The target was a bacterial cupin domain-containing protein.

Target sequence: MESFVVKRNACSHHEIFPGVHIYTAAGEAMMLSLVEFDPGAVVESHSHPHEQVGLLLEGELTFTIGDHQETVQPGDMWRIPGGVVHSAVAGDQPVKALDVFHPIREDYL

Starting antibody Fv, with its heavy chain (HC) and light chain (LC) each numbered sequentially: VH: QVQLVQSGAEVKKPGASVKVSCKASGYTLTHRYFHWVRQAPGQGLEYMGWIRFSRGNTNYAQKFQGRVTMTRDTSISTVYMEVRRLRSDDTAVYYCATRQLEDLVWGQGTLVTVSS VL: DIVMTQSPSSLSASVGDRVTITCRASQNIGLNLHWYQHEPGKAPKLLIYANSKLYGGVTSRFSGSGSGTDFTLTISTLQPEDFATYYCLQYGPYDITFGGGTKVDIK

Modelled complex:
């Protein structure tokens, strides 16, 4: 039986781009992904069918979502429909963000 | 590090059934989806469906509905794919696969030959 | 449901040729397009992921381009080891969609 609480050290860890680390925990339908960026780290343009929402916890992050580009501050949130091409660039300080995917990203397990 | 090892080749007669196994090692399987794909001689890759390891729930491609059953055994980290009422055109190499980041991790393939 | 249409279904080429293979998705899939090489008797091997990103260890003779619905795999200078079948694929939320494959044969 899986525990209801997933401690940080029990999360799946991946470096998905240079200096971009994710720590994931999946439920049945949704996945949390805690994202840590080194300063200046880049999530290169990509797309996936999963809907992605999230919020910025620390630092400064500049998103490009489709044709829209915007810099977000801690407390700001995003909603990226499935299939939409997006990228992100961390500012000159470390960044922490939280993403939620629906359905789960099996590639991030 | 992540490996999928499939059962060996099989020769079957028309009308029989075949059950191919795929044993996973090297990582936690609980939330993973396992995909089955086949390739008949001279044909392209054909998606058969998936099974989710934790719940055992499945989804089959329409062509295979009613003839294919996918199951798993959590105690030995193994998924199975069974094709019933075999026909000569079911002769193919059958692959299991699961995702890891940008790639699909593939089993080595299992040749199933259906001949009279 | 997404349909992936790959062309040509086969082609003949010589060592040294530039080869292009196309894949068209029935709807916009952004950059969610990946290319695999498949040799008979072996498991498929990833070449290009997310449209244009070269998988580690794959020779730079392979490149991918396109977006949305129209995608191209290019082999700049065909080598003897490149005679194989090539597939485009995209990931759904749960399932996988393959193109029909392009067999590259020696001329």
């Amino acid at each position: 039986m899986e525990s209801f609480v997933v401690k940080r050290n029990a999360c799946s860890h991946h470096e998905i781009f240079p200096g971009v680390h994710i720590y994931t925990a999946a439920g049945e339908a949704m996945m949390l992904s805690l994202v840590e960026f080194d300063p200046g780290a880049v999530v290169e343009s990509h797309s996936h069918p999963h809907e992605q929402v999230g919020l910025l916890l620390e630092g400064e992050l500049t998103f490009t979502i489709g044709d829209h580009q915007e810099t977000v501050q801690p407390g700001d949130m995003w909603r990226i429909p499935g299939g939409v091409v997006h990228s992100a660039v961390a500012g000159d300080q470390p960044v922490k963000a939280l993403d939620v995917f629906h359905p789960i990203r099996e590639d991030y397990l | 590090q992540v490996q999928l090892v499939q059962s060996g080749a099989e020769v079957k007669k028309p009308g029989a059934s075949v059950k191919v196994s795929c044993k996973a090692s090297g990582y936690t399987l609980t939330h993973r989806y396992f995909h089955w794909v086949r390739q008949a001689p001279g044909q392209g890759l054909e998606y058969m469906g998936w099974i989710r390891f934790s719940r055992g729930n499945t989804n089959y491609a329409q062509k295979f509905q009613g003839r294919v059953t996918m199951t798993r055994d959590t105690s030995i980290s193994t998924v199975y794919m069974e094709v019933r009422r075999l026909r000569s055109d079911d002769t193919a190499v059958y692959y299991c696969a699961t995702r890891q980041l940008e790639d699909l991790v593939w089993g080595q393939g299992t040749l199933v030959t259906v001949s009279s | 449901d997404i349909v992936m249409t790959q062309s040509p279904s086969s082609l003949s080429a010589s060592v040294g040729d530039r080869v292009t293979i196309t894949c068209r998705a029935s709807q916009n899939i952004g950059l969610n397009l990946h290319w695999y090489q498949h040799e008979p008797g072996k498991a498929p091997k990833l070449l290009i992921y997310a449209n244009s990103k070269l998988y580690g260890g794959v020779t730079s003779r392979f490149s991918g381009s396109g977006s949305g619905t129209d995608f191209t795999l290019t082999i700049s200078t065909l080598q003897p080891e490149d005679f194989a079948t090539y597939y485009c694929l995209q990931y759904g939320p749960y399932d996988i969609t393959f193109g029909g494959g392009t067999k590259v044969d020696i001329k």

All structures and binding effects described here were predicted by computation, and none was measured.

The first mutant, HC Arg32→Val in CDR-H1, made the modelled interaction much weaker than that of the starting design. The arginine had rested against target Leu109, whereas the mutant could not be placed reliably on the target. A short, branched valine may have lacked the necessary reach.

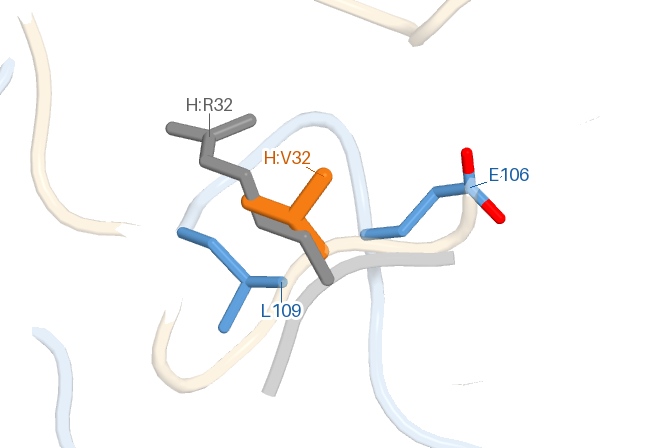
HC Arg32→Val overlaid on the earlier pose, with the old side chain in gray, the new one in orange, and target Glu106 and Leu109 in blue. Throughout, dashed lines are the polar contacts of just the one model drawn; the text counts only contacts that most of the models share.

With HC Arg32→Gly/Arg99→Phe, the modelled interaction also became far weaker. The pair removed both the side chain lying against target Leu109 and the CDR-H3 salt bridge to target Asp107. No dependable binding geometry emerged, and the two effects could not be separated.

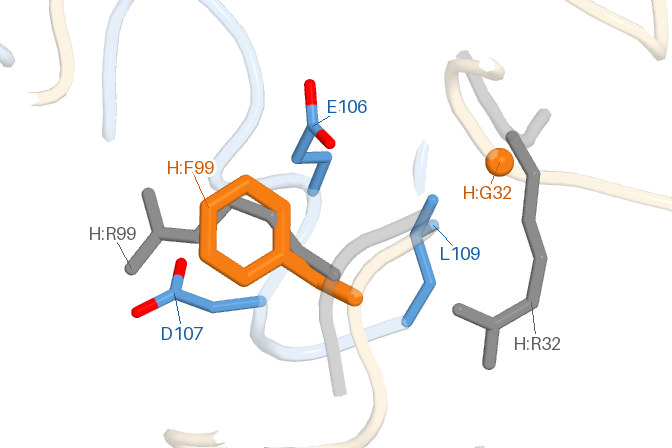
HC Arg32→Gly/Arg99→Phe overlaid on the earlier pose, near target Glu106, Asp107 and Leu109.

LC Asn32→Leu, in CDR-L1, greatly weakened the predicted interaction. The asparagine had hydrogen-bonded to target Ser47 through its backbone, which leucine could in principle also do. The mutant's placement was uncertain, so a role for asparagine in shaping the loop remained conjecture.

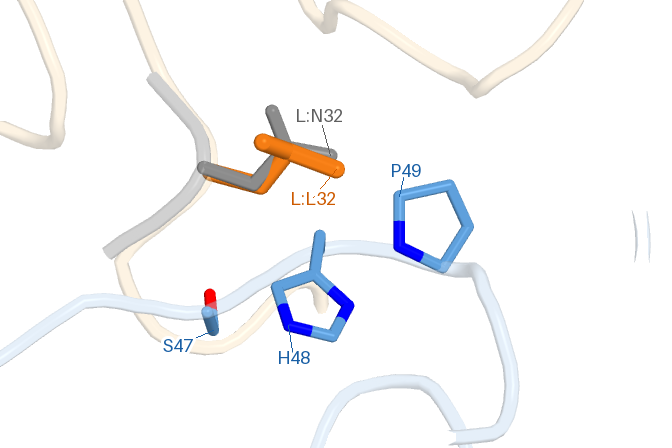
LC Asn32→Leu overlaid on the earlier pose, beside target Ser47, His48 and Pro49.

The mutant HC Leu101→Asn/LC Gly92→Asp gave a weaker modelled interaction. In CDR-H3, the leucine had packed against target His14 and Tyr108 and shared a main-chain hydrogen bond with target Asp107. Asparagine exchanged these for a hydrogen bond to His14, while LC position 92 in CDR-L3 only grazed target Pro49 before and after. Lost nonpolar packing was a plausible cause, although neighbouring contacts shifted too and neither mutation was tried alone.

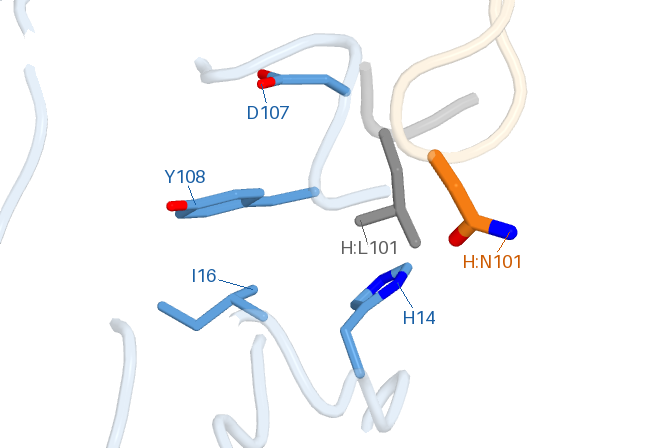
HC Leu101→Asn among target His14, Ile16, Asp107 and Tyr108.

HC Arg32→Phe left the modelled interaction much weaker. The arginine's contact with target Leu109 gave way to a complex with no trustworthy arrangement, suggesting that hydrophobic bulk could not stand in for a flexible, charged side chain.

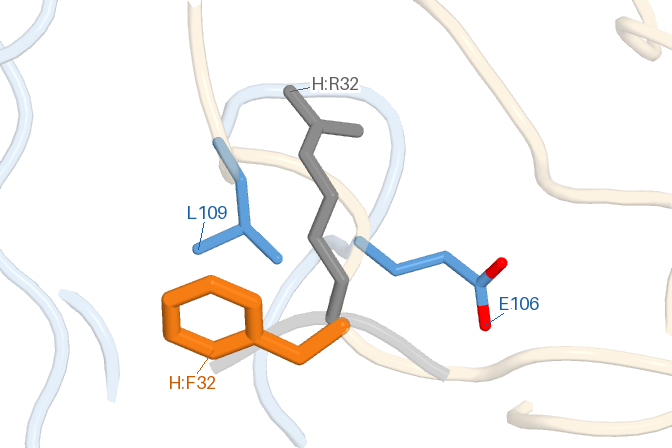
HC Arg32→Phe overlaid on the earlier pose, with target Glu106 and Leu109.

After HC His31→Arg, in CDR-H1, the modelled interaction grew stronger, and this mutant became the running best. Histidine had hydrogen-bonded to the backbone of target Ala26 and touched target Leu109. Arginine kept both contacts, adding a hydrogen bond to the backbone of target Gly27 and a salt bridge to target Glu2. Its long side chain and guanidinium group probably suited this mixture of backbone carbonyls and negative charge.

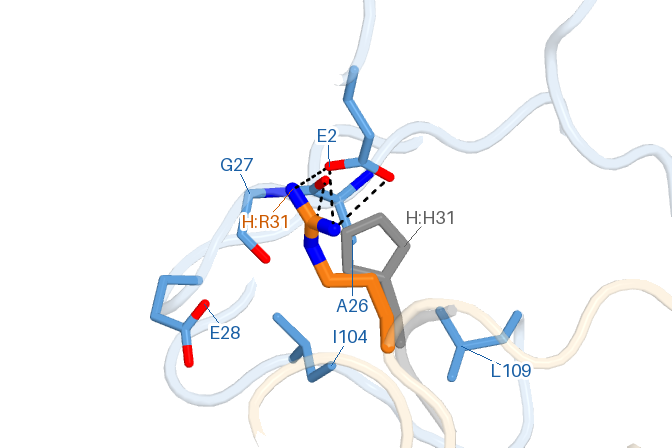
HC His31→Arg with target Glu2, Ala26, Gly27, Glu28, Ile104 and Leu109.

On that background, LC Lys53→Leu in CDR-L2 strengthened the modelled interaction and was carried forward. Leucine gave up the lysine's hydrogen bond to the backbone of target Ser45 but still lay against target Glu44, and HC Arg31 gained packing with target Ala26. These contacts did not clearly explain the gain, though leucine may have been less costly to withdraw from water.

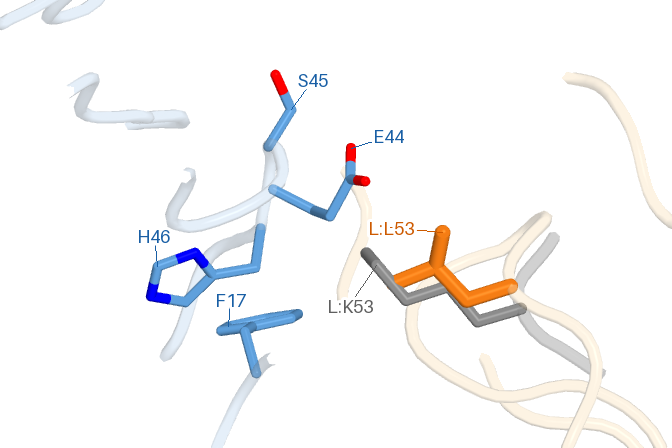
LC Lys53→Leu beside target Phe17, Glu44, Ser45 and His46.

HC Arg32→His produced a weaker modelled interaction than the running best. Histidine preserved the packing against target Leu109, but the backbone of HC Arg99 lost a hydrogen bond to target Glu106. Touching Leu109 thus seemed insufficient, and the arginine may also have supplied useful charge or supported the neighbouring loop.

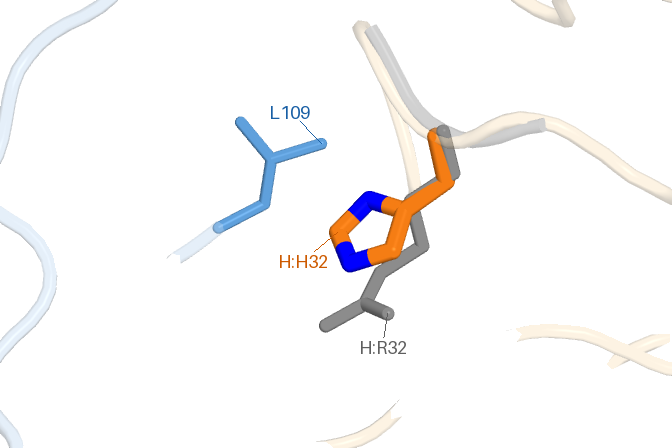
HC Arg32→His next to target Leu109.

The mutation HC Arg99→Asn weakened the modelled interaction sharply. Asparagine remained against target Glu106 and Asp107, yet both the salt bridge to Asp107 and the backbone hydrogen bond to Glu106 disappeared. This acidic stretch of helix appeared to need a complementary charge as well as contact.

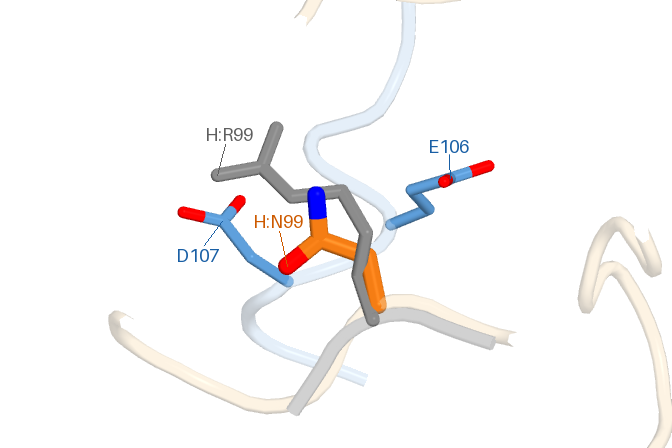
HC Arg99→Asn facing target Glu106 and Asp107.

In CDR-L1, LC Gly30→Tyr made the predicted interaction far weaker. Glycine had only brushed target Ser47 and Val85. Tyrosine packed against target Gly83 and Val85, but the adjacent LC Ile29 lost its backbone hydrogen bond to Ser47. The ring probably gained its contacts by displacing the loop.

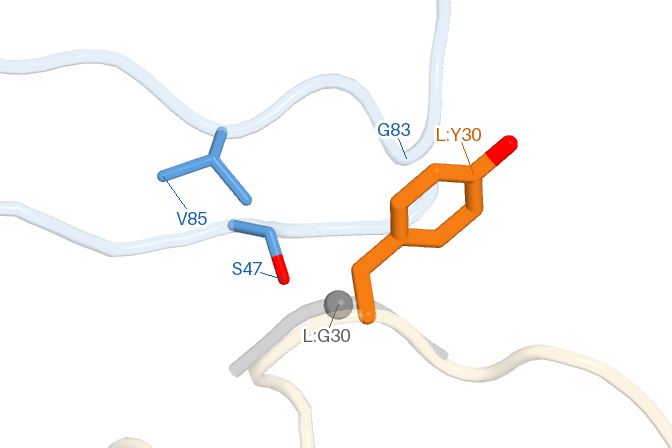
LC Gly30→Tyr near target Ser47, Gly83 and Val85.

With LC Leu31→Asn, the modelled interaction got weaker. Leucine had nestled against target Ser45, His46 and Val85. Asparagine retained the contacts with His46 and Val85 and the backbone bond to target Ser47, and it added hydrogen bonds to both serines. Those bonds may not have repaid the cost of stripping water from an amide and giving up a hydrophobic side chain.

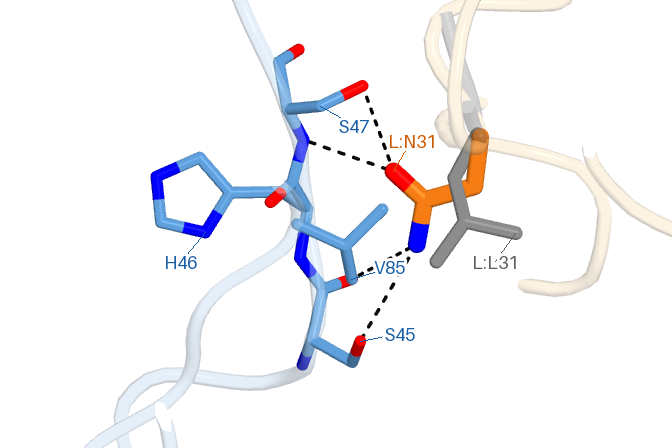
LC Leu31→Asn among target Ser45, His46, Ser47 and Val85.

HC Tyr33→Asp/LC Tyr94→Ile led to a much weaker modelled interaction. The CDR-H1 tyrosine had lain against target Ile104 and Glu106; aspartate lost the former contact and brought a negative charge close to the glutamate. In CDR-L3, isoleucine failed to maintain the tyrosine's contact with target Pro103. Charge repulsion and lost aromatic packing could each have contributed.

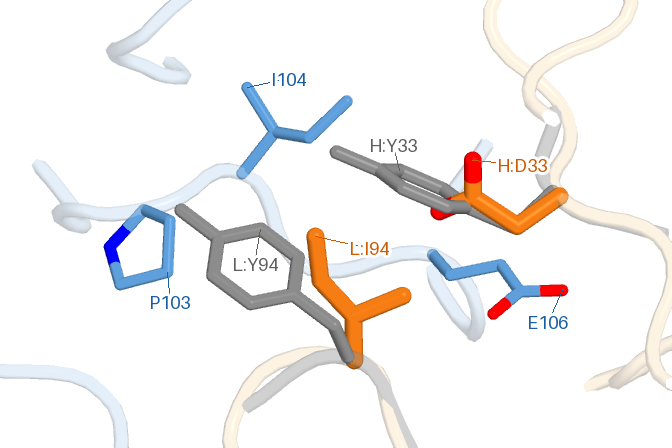
HC Tyr33→Asp/LC Tyr94→Ile with target Pro103, Ile104 and Glu106.

HC Tyr33→Arg/Glu102→Gln made the modelled interaction stronger, and both mutations entered the running best. Arginine gave up the contact with target Ile104 but formed a salt bridge and a backbone hydrogen bond with target Glu106. Meanwhile, HC His35 and HC Arg99 lost their hydrogen bonds to that glutamate, and HC Arg31 lost a salt bridge to target Glu28. In CDR-H3, the glutamine only skimmed target Ile16, replacing a glutamate that had made no lasting contact. The new ion pair and the removal of a negative charge could both have helped on this acidic surface, but their shares were unresolved.

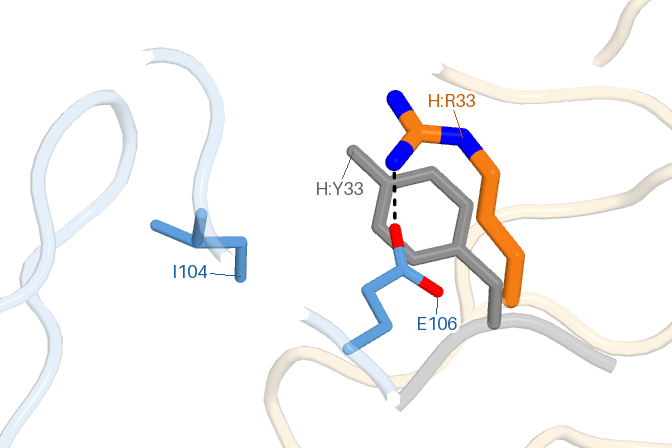
HC Tyr33→Arg beside target Ile104 and Glu106.

HC Arg55→Asn, in CDR-H2, left the modelled interaction essentially unchanged and was not retained. Although the arginine had formed a salt bridge with target Glu28 in the starting design, by now it scarcely reached that residue, and the same held for asparagine. HC Arg31 regained its salt bridge to Glu28, with no evident net benefit.

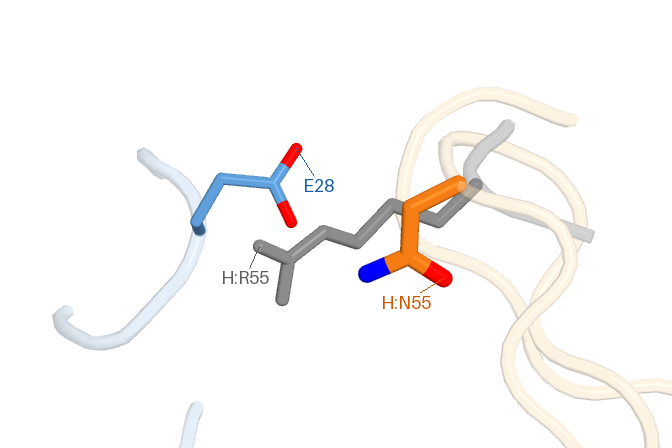
HC Arg55→Asn near target Glu28.

With HC Arg31→Tyr/Arg33→Tyr, the modelled interaction became much weaker. HC Tyr31 packed along target Ala26, Gly27, Glu28 and Leu109, and HC Tyr33 returned to target Ile104. However, the salt bridges to target Glu2 and Glu106 vanished, as did the hydrogen bonds to the Ala26 and Gly27 backbone. Hydrogen bonds gained by HC Thr30 to Glu2 and by HC His35 to Glu106 apparently could not replace the charged pairs.

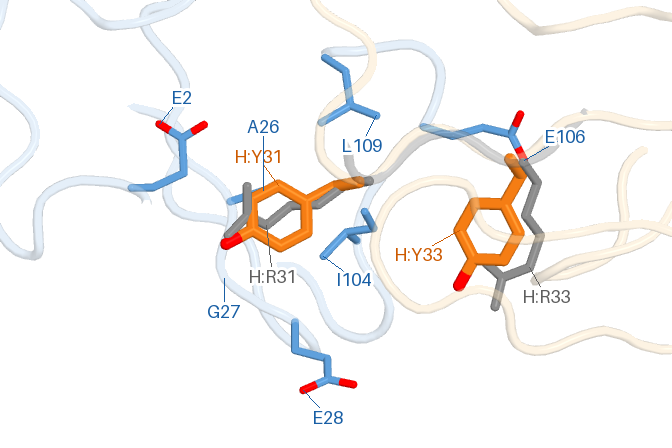
HC Arg31→Tyr/Arg33→Tyr with target Glu2, Ala26, Gly27, Glu28, Ile104, Glu106 and Leu109.

The best design overall combined HC His31→Arg/Tyr33→Arg/Glu102→Gln with LC Lys53→Leu. Its modelled interaction was far stronger than that of the starting design, and its interface was predicted with confidence.

Final sequence: VH: QVQLVQSGAEVKKPGASVKVSCKASGYTLTRRRFHWVRQAPGQGLEYMGWIRFSRGNTNYAQKFQGRVTMTRDTSISTVYMEVRRLRSDDTAVYYCATRQLQDLVWGQGTLVTVSS VL: DIVMTQSPSSLSASVGDRVTITCRASQNIGLNLHWYQHEPGKAPKLLIYANSLLYGGVTSRFSGSGSGTDFTLTISTLQPEDFATYYCLQYGPYDITFGGGTKVDIK

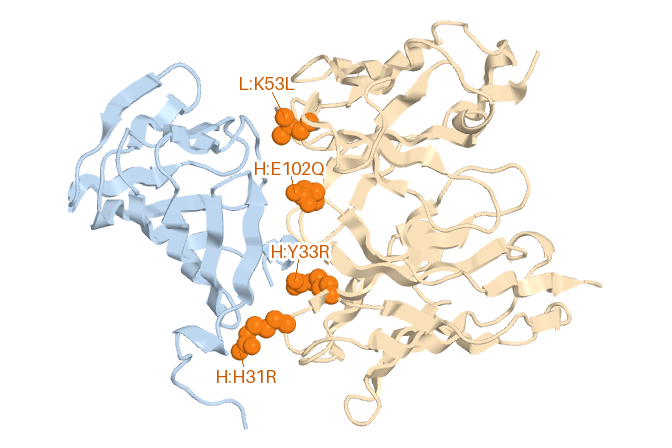
The whole final complex, with the target in pale blue, the binder in pale orange, and the side chains that differ from the start as orange spheres.

Taken together, the predictions favored a binder that met the target's acidic residues with arginines: HC Arg31 at Glu2 and the Ala26–Gly27 backbone, HC Arg99 at Asp107, and HC Arg33 at Glu106, the last introduced alongside a neutral HC Gln102. HC Arg52, which was never varied, paired with target Glu28, while the charge at HC position 55 appeared dispensable. Beside target Leu109, HC Arg32 outperformed every replacement tried.

Around these charges, the predictions favored leucine at LC position 31, against target His46 and Val85, and at LC position 53, against target Phe17 and Glu44. Keeping HC Leu101 at target His14 and LC Tyr94 at target Pro103 also looked preferable, though only on the evidence of double mutants. CDR-L1, whose backbone held target Ser47, fared best with LC Gly30 and LC Asn32 intact. The models argued against placing negative charge near target Glu106, adding bulk at LC position 30, exchanging the salt-bridging arginines for neutral residues, or trading well-packed leucines for side-chain hydrogen bonds.